Reading the interface of a minibinder against bacterial Cu-Zn superoxide dismutase

The starting design is a helical minibinder of 68 residues, modelled with its first and third helices lying against a loop-rich face of a bacterial Cu-Zn superoxide dismutase. The structures and binding effects described here are all computed predictions, and none comes from experiment.

Target sequence: MKYAVLGLIASVTATAALAATPTANLQINLKNSTGGSAGTVTLTEAPNGVLLRLEAKGLTPGWHGLHFHEKGDCSAAGFTSAGAHVHGKASVVHGLLNPNGNEAGDLPNLYVAADGTGTAELFSSYTSLSGAGARPALMDTDGSALVIHANPDDHKTQPIGGAGPRVACGVIPKG

Starting binder sequence: GYDALHEKFAQAAKEMKNIPLPTVREFQRQFRALLAASPDDPLVRRRVAFSLEDLKDFEAEALRRARQ

Predicted complex (target, then binder):
Amino acid sequence: MKYAVLGLIASVTATAALAATPTANLQINLKNSTGGSAGTVTLTEAPNGVLLRLEAKGLTPGWHGLHFHEKGDCSAAGFTSAGAHVHGKASVVHGLLNPNGNEAGDLPNLYVAADGTGTAELFSSYTSLSGAGARPALMDTDGSALVIHANPDDHKTQPIGGAGPRVACGVIPKG
Amino acid sequence: GYDALHEKFAQAAKEMKNIPLPTVREFQRQFRALLAASPDDPLVRRRVAFSLEDLKDFEAEALRRARQ
């Protein structure tokens, strides 16, 4: 009678689920070029980036480029006071589809429906609200802005993907 | 440098709803001069490119107003 007792050693590696750190939602107002409302954006710190909930209104139908800009100042005509896009380090190349792209402020396009509204959730894996994970902080010493452009971002062309004029701007306050 | 010039441009855009064409053209000249003076600084080059993109829009608007 030959029966070997097979001892099965089951190594169960319990992967502790990471508890989400509570993070304050930051709701910002978008203003259009005449100073009126262009809707709202809610920004939420995520473990590996920033989640955006956009509720835009009063924009022209179609696709719009949008980006984080380096200064929290939407007060100048053309929103030029918001400055350039948020960048990571050293040499900066625009474009989510550019093989050399490294611009931290880059985001997917927003679609605006025929009634002038655009609702979307977007994710930035290149930024943080307060500097977590060595990603650029949107709430730094001069804040940031979310800027919506008139035209689609082609995600390749320098410096702004052909997105054209700035048509809406929302202030992300300094920390 | 760039930061000082950009602040002057942003301030002009805050104070004047309609920047006159000669003033737009003077900012374009000054930003292009900064680019020429700092050819090896990729941040200056990129930031000047953004300001020149904005100034295209200001130029187009100033030209539109001139045609009233």

On the binder's first helix, H6, F9, A10, A13 and K14 follow the target's stretch from D73 to S81. On the third helix, F50 sits among target A84, H85, P159 and I160, while R46, R47 and D54 form salt bridges with target E103, E70 and R166, respectively. Each mutant carries a replacement in the binder and is compared with the parent, meaning the best design up to that point.

Q: Binder F9, on the first helix, packs against target T80. What does F9→L do?

A: The mutant ranks about the same, and the parent stays. Leucine keeps the position hydrophobic but only grazes T80, a thinner contact that carries no evident cost in this design.

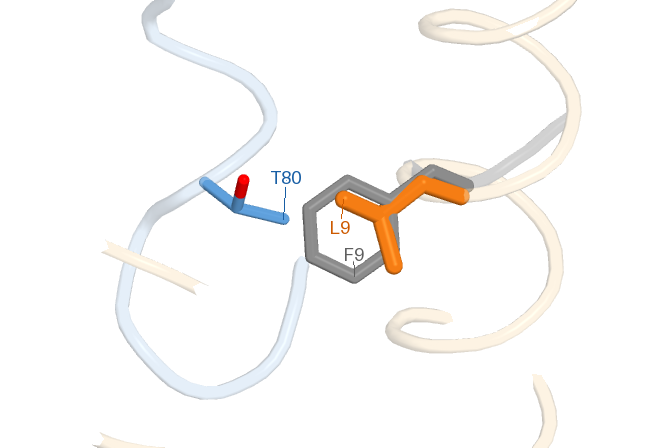
F9→L beside target T80, with the old side chain in gray, the new one in orange and target residues in blue. Each close-up shows one of several predicted models, with close polar atoms joined by dashes; a bond that most other predictions lack is treated as absent in the text.

Q: Binder D57, on the third helix, rests against target P165. How does D57→Y fare?

A: It is a large predicted gain, and the mutant becomes the parent. Tyrosine covers target G164 as well as P165, and binder E53 picks up contact with target I160. A glycine and a proline offer exposed backbone and a nonpolar ring, which probably suit a broad aromatic face better than a small, charged carboxylate.

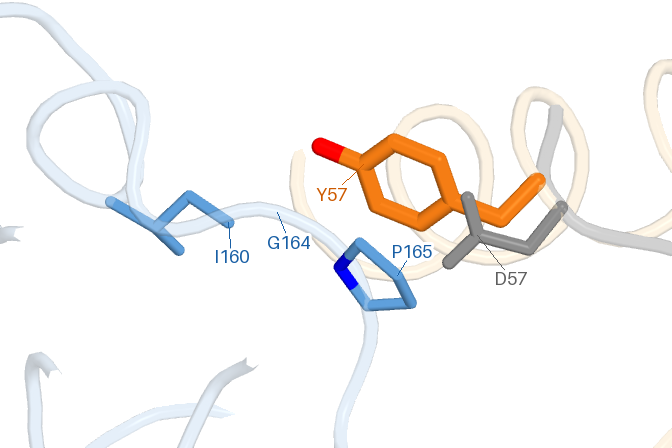
D57→Y with target I160, G164 and P165.

Q: In this parent, binder R47 on the third helix only brushes target E70. What happens with R47→W?

A: The mutant ranks far worse. It cannot be placed reliably on the target, so its contacts are unknown. Trading a flexible positive side chain for a bulky neutral one beside a glutamate may be the trouble, though the faint original contact hardly explains so large a loss.

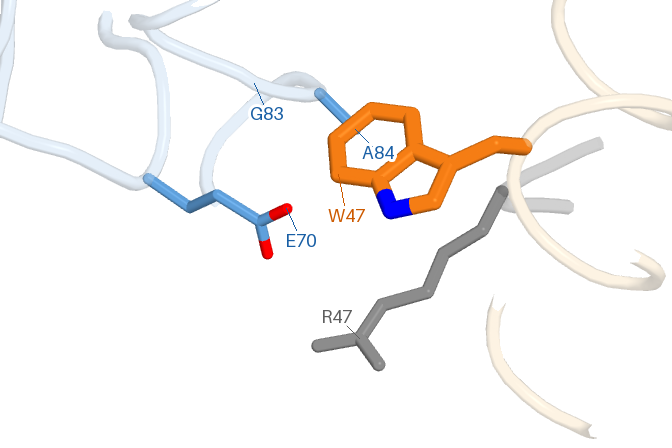
R47→W with target E70, G83 and A84.

Q: Binder A13, on the first helix, packs against target A77, and their backbones share a hydrogen bond. What is the effect of A13→G?

A: It is computed to be unfavorable. The backbone bond survives, but the packing goes with the methyl group. Elsewhere, binder D54 loses its hydrogen bond to target T80, and binder P42 and F58 lose contact with target S91 and G78, respectively. Alanine may help seat the whole binder, and it also supports a helix better than glycine.

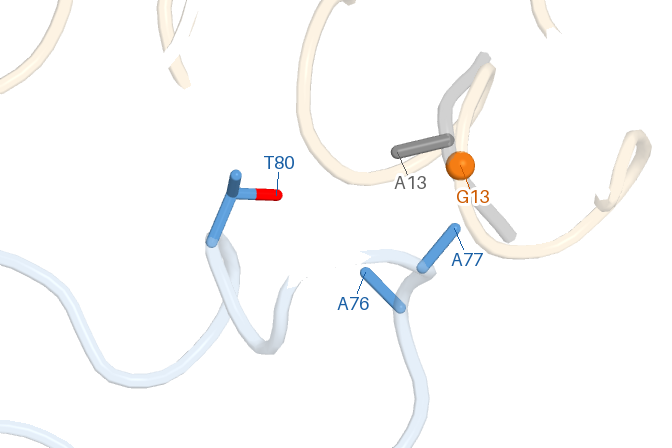
A13→G with target A76, A77 and T80.

Q: Back at binder F9, over target T80, what comes of F9→Q?

A: A large loss is predicted, and no dependable bound arrangement emerges. Leucine was tolerated in the starting design, so a polar amide may be a poor match for this spot, although the parent has also changed since then.

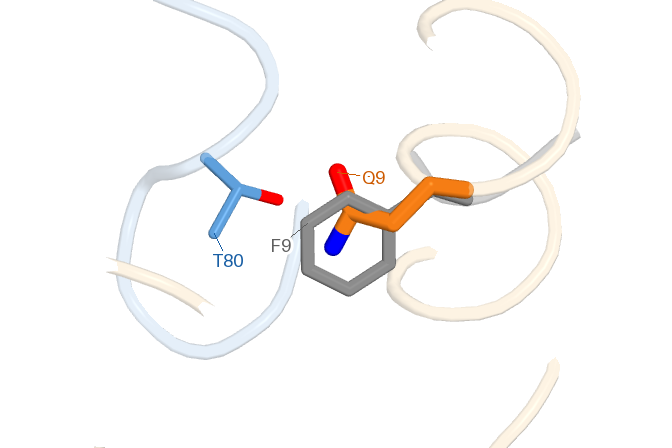
F9→Q beside target T80.

Q: Binder F50 lies in the middle of the third helix's contact surface. How does F50→W compare?

A: It is expected to reduce affinity sharply. Tryptophan keeps phenylalanine's contacts with target A84, H85 and I160, but leaves P159 and reaches H69 and R166. The larger ring probably fits this hollow less well, and it may disturb target R166, the salt-bridge partner of binder D54. Touching more residues need not mean fitting better.

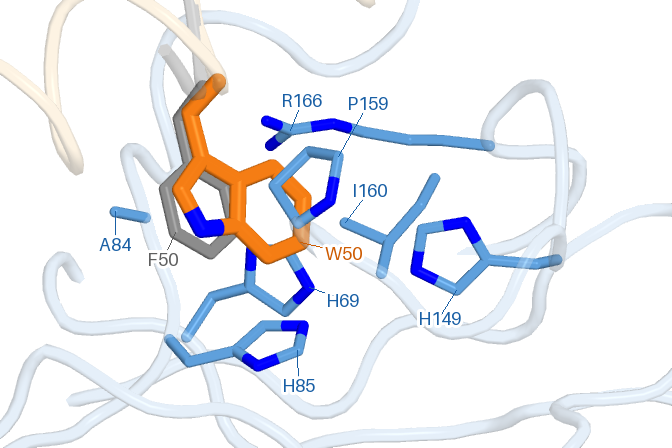
F50→W with target H69, A84, H85, H149, P159, I160 and R166.

Q: Binder F58, on the third helix, lies against target A77 and G78. What does the added hydroxyl of F58→Y do?

A: This mutant ranks far worse. Tyrosine hydrogen-bonds to the backbone of target A77 and packs on A77 and T80, giving up G78. The new bond may not repay the cost of taking a hydroxyl out of water and shifting the ring.

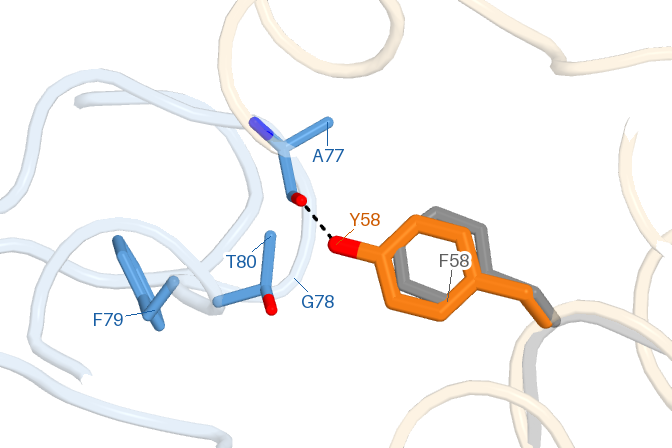
F58→Y with target A77, G78, F79 and T80.

Q: Binder K17 sits in a loop and makes no consistent contact with the target. What follows from K17→F?

A: The replacement is computed to be strongly unfavorable, and the mutant's position on the target becomes uncertain. The contacts offer no explanation, since lysine had no steady partner to lose.

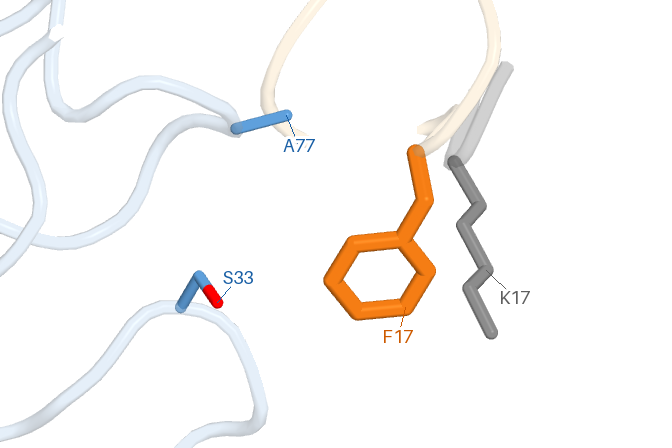
K17→F, laid onto the parent's pose, with target S33 and A77.

Q: What does F9→L do beside target T80 now that the parent carries Y57?

A: Here it is a large predicted loss. Leucine again makes only glancing contact with T80, while binder A13 gains contact with target A76. These contacts do not explain why the outcome differs from before, but the pair of results shows that tolerance in one parent may not carry over to another.

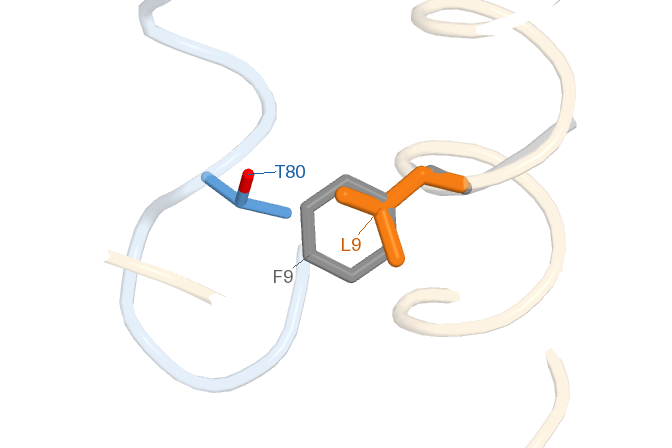
F9→L in the Y57 parent, beside target T80.

Q: Binder A13 faces target A77. How does the larger, polar side chain of A13→N fare?

A: It is expected to reduce affinity. Asparagine keeps the backbone bond and packing with A77, adds contact with target A76 and hydrogen-bonds to target T80. Binder R46 also gains a bond to the backbone of target P159. Yet binder D54 loses its bond to T80, just as with glycine, which suggests that alanine's size best preserves the surrounding geometry.

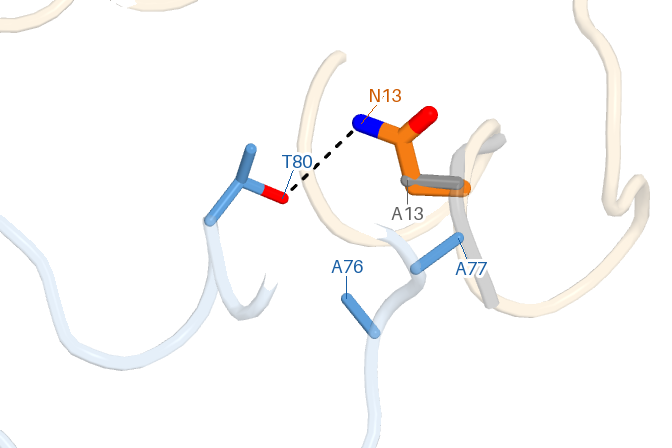
A13→N with target A76, A77 and T80.

Q: Binder D54, on the third helix, sits by target T80 and R166. What is the result of D54→W?

A: The mutant ranks far worse, with no trustworthy model of the complex. Aspartate makes a hydrogen bond to T80 and a salt bridge to R166. Tryptophan lacks the carboxylate that does both jobs and is probably too bulky for the space.

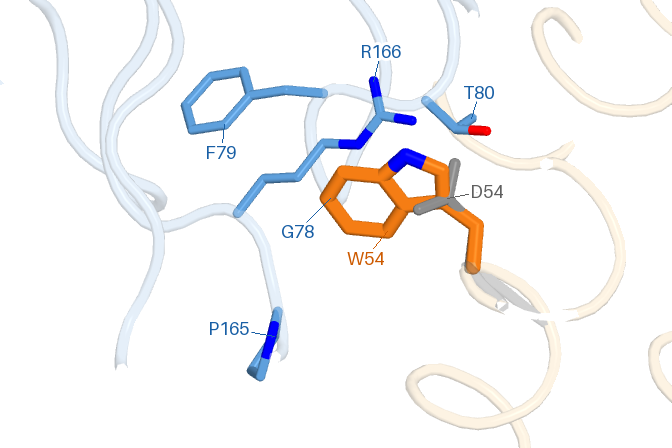
D54→W, laid onto the parent's pose, with target G78, F79, T80, P165 and R166.

Q: Binder K14, on the first helix, lies along target S75 and A76. What changes with K14→R?

A: The replacement is computed to be favorable, and this mutant, which retains Y57, is the new parent. Arginine keeps the packing on both residues and the hydrogen bond to S75, and adds a salt bridge to target D73 that lysine made in the starting design but lacked in the latest parent. Binder H6 also gains contact with target S81. Arginine's longer reach and broad charged group plausibly let it engage D73 and S75 together.

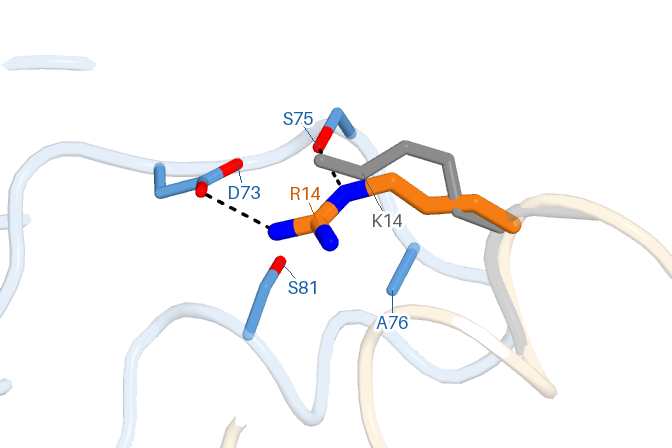
K14→R with target D73, S75, A76 and S81.

Q: Binder Y57 covers target G164 and P165. How does a different ring, Y57→H, compare?

A: It ranks worse. Histidine touches the same residues, so the contacts alone do not separate the two. Its smaller, more polar ring likely covers the patch less well, in keeping with tyrosine's advantage over aspartate.

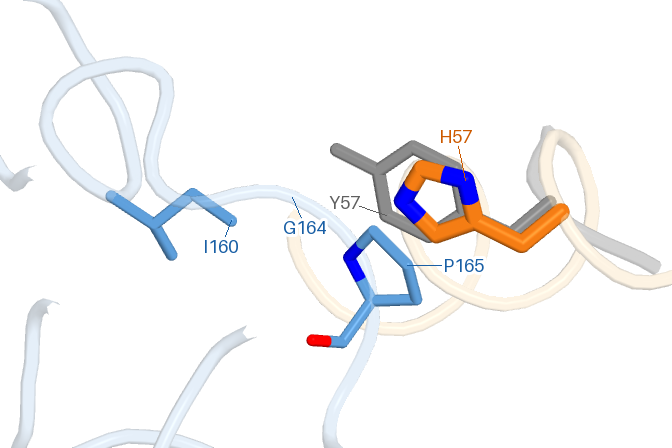
Y57→H with target I160, G164 and P165.

Q: Binder H6, early in the first helix, hydrogen-bonds to the backbone of target T80. What does H6→K bring?

A: The result is a predicted loss. Lysine keeps that bond and adds another to T80, but gives up histidine's packing on target S81, and binder R47 loses the salt bridge it makes to target E70 in this parent. The extra hydrogen bond apparently does not make up for these.

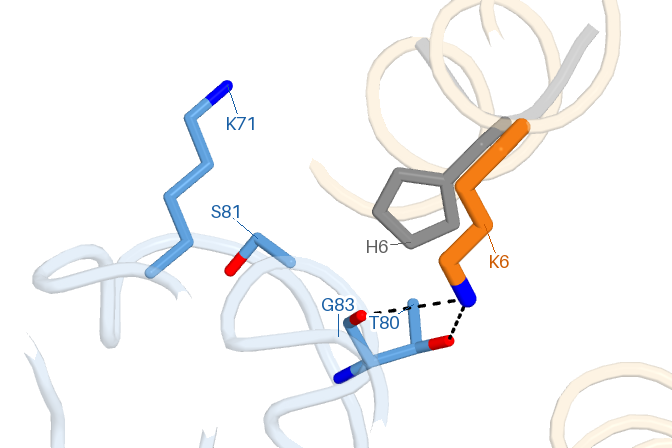
H6→K with target K71, T80, S81 and G83.

Q: Binder R46, on the third helix, forms a salt bridge with target E103. What happens with R46→Y?

A: It is expected to enhance affinity, and Y46 joins Y57 and R14 in the parent. Like arginine, tyrosine packs on target H87 and V92 and hydrogen-bonds to the backbone of target H85. It exchanges the salt bridge for a hydrogen bond to E103 and adds packing on both E103 and target A84. A ring with a polar tip seems to fill this site better while still serving its polar groups.

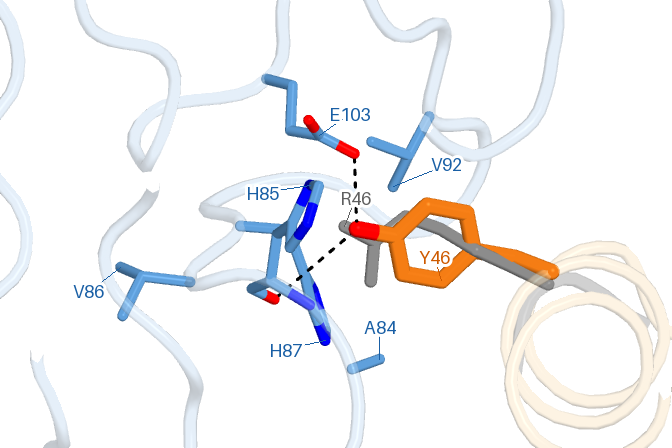
R46→Y with target A84, H85, V86, H87, V92 and E103.

Q: Binder E53, on the third helix, lies across target P159 and I160. What is the effect of E53→D?

A: It is computed to be unfavorable. Aspartate has the same charge but is one methylene shorter, so it loses P159 and scarcely reaches I160. Glutamate's contribution here probably comes from its length and the nonpolar part of its side chain.

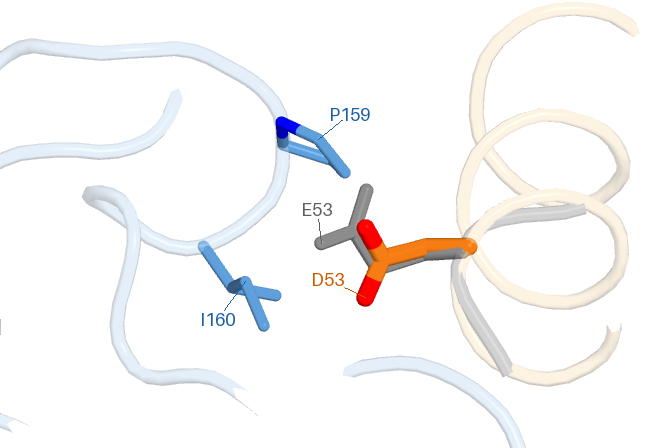
E53→D with target P159 and I160.

The best design overall carries D57→Y, K14→R and R46→Y. It ranks far better than the start, and its interface is predicted with confidence.

Final binder sequence: GYDALHEKFAQAAREMKNIPLPTVREFQRQFRALLAASPDDPLVRYRVAFSLEDLKYFEAEALRRARQ

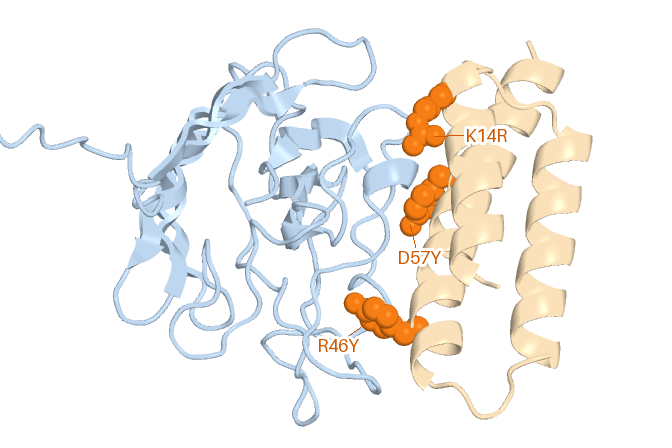
The whole final complex, with the target in pale blue, the binder in pale orange and the side chains that differ from the start as orange spheres.

For the binder's third helix, the predictions favor well-matched aromatic rings: tyrosine at 57 over target G164 and P165, tyrosine at 46 among target H87, V92 and E103, phenylalanine at 50 between target A84, H85, P159 and I160, and phenylalanine at 58 against target A77. Around these, they favor aspartate at 54 for target T80 and R166, arginine at 47 for target E70, and glutamate's reach at 53 for target P159 and I160.

On the first helix, they favor arginine at 14 for target D73 and S75, a small alanine at 13 against target A77, and histidine at 6 and phenylalanine at 9 along target T80 and S81.

The predictions argue against tryptophan at binder positions 47, 50 and 54, phenylalanine at 17, and smaller side chains at 13, 53 and 57, and they make leucine or glutamine at 9 a risk. They also discourage accepting a new hydrogen bond at the expense of existing contacts, as happens at 6, 13 and 58.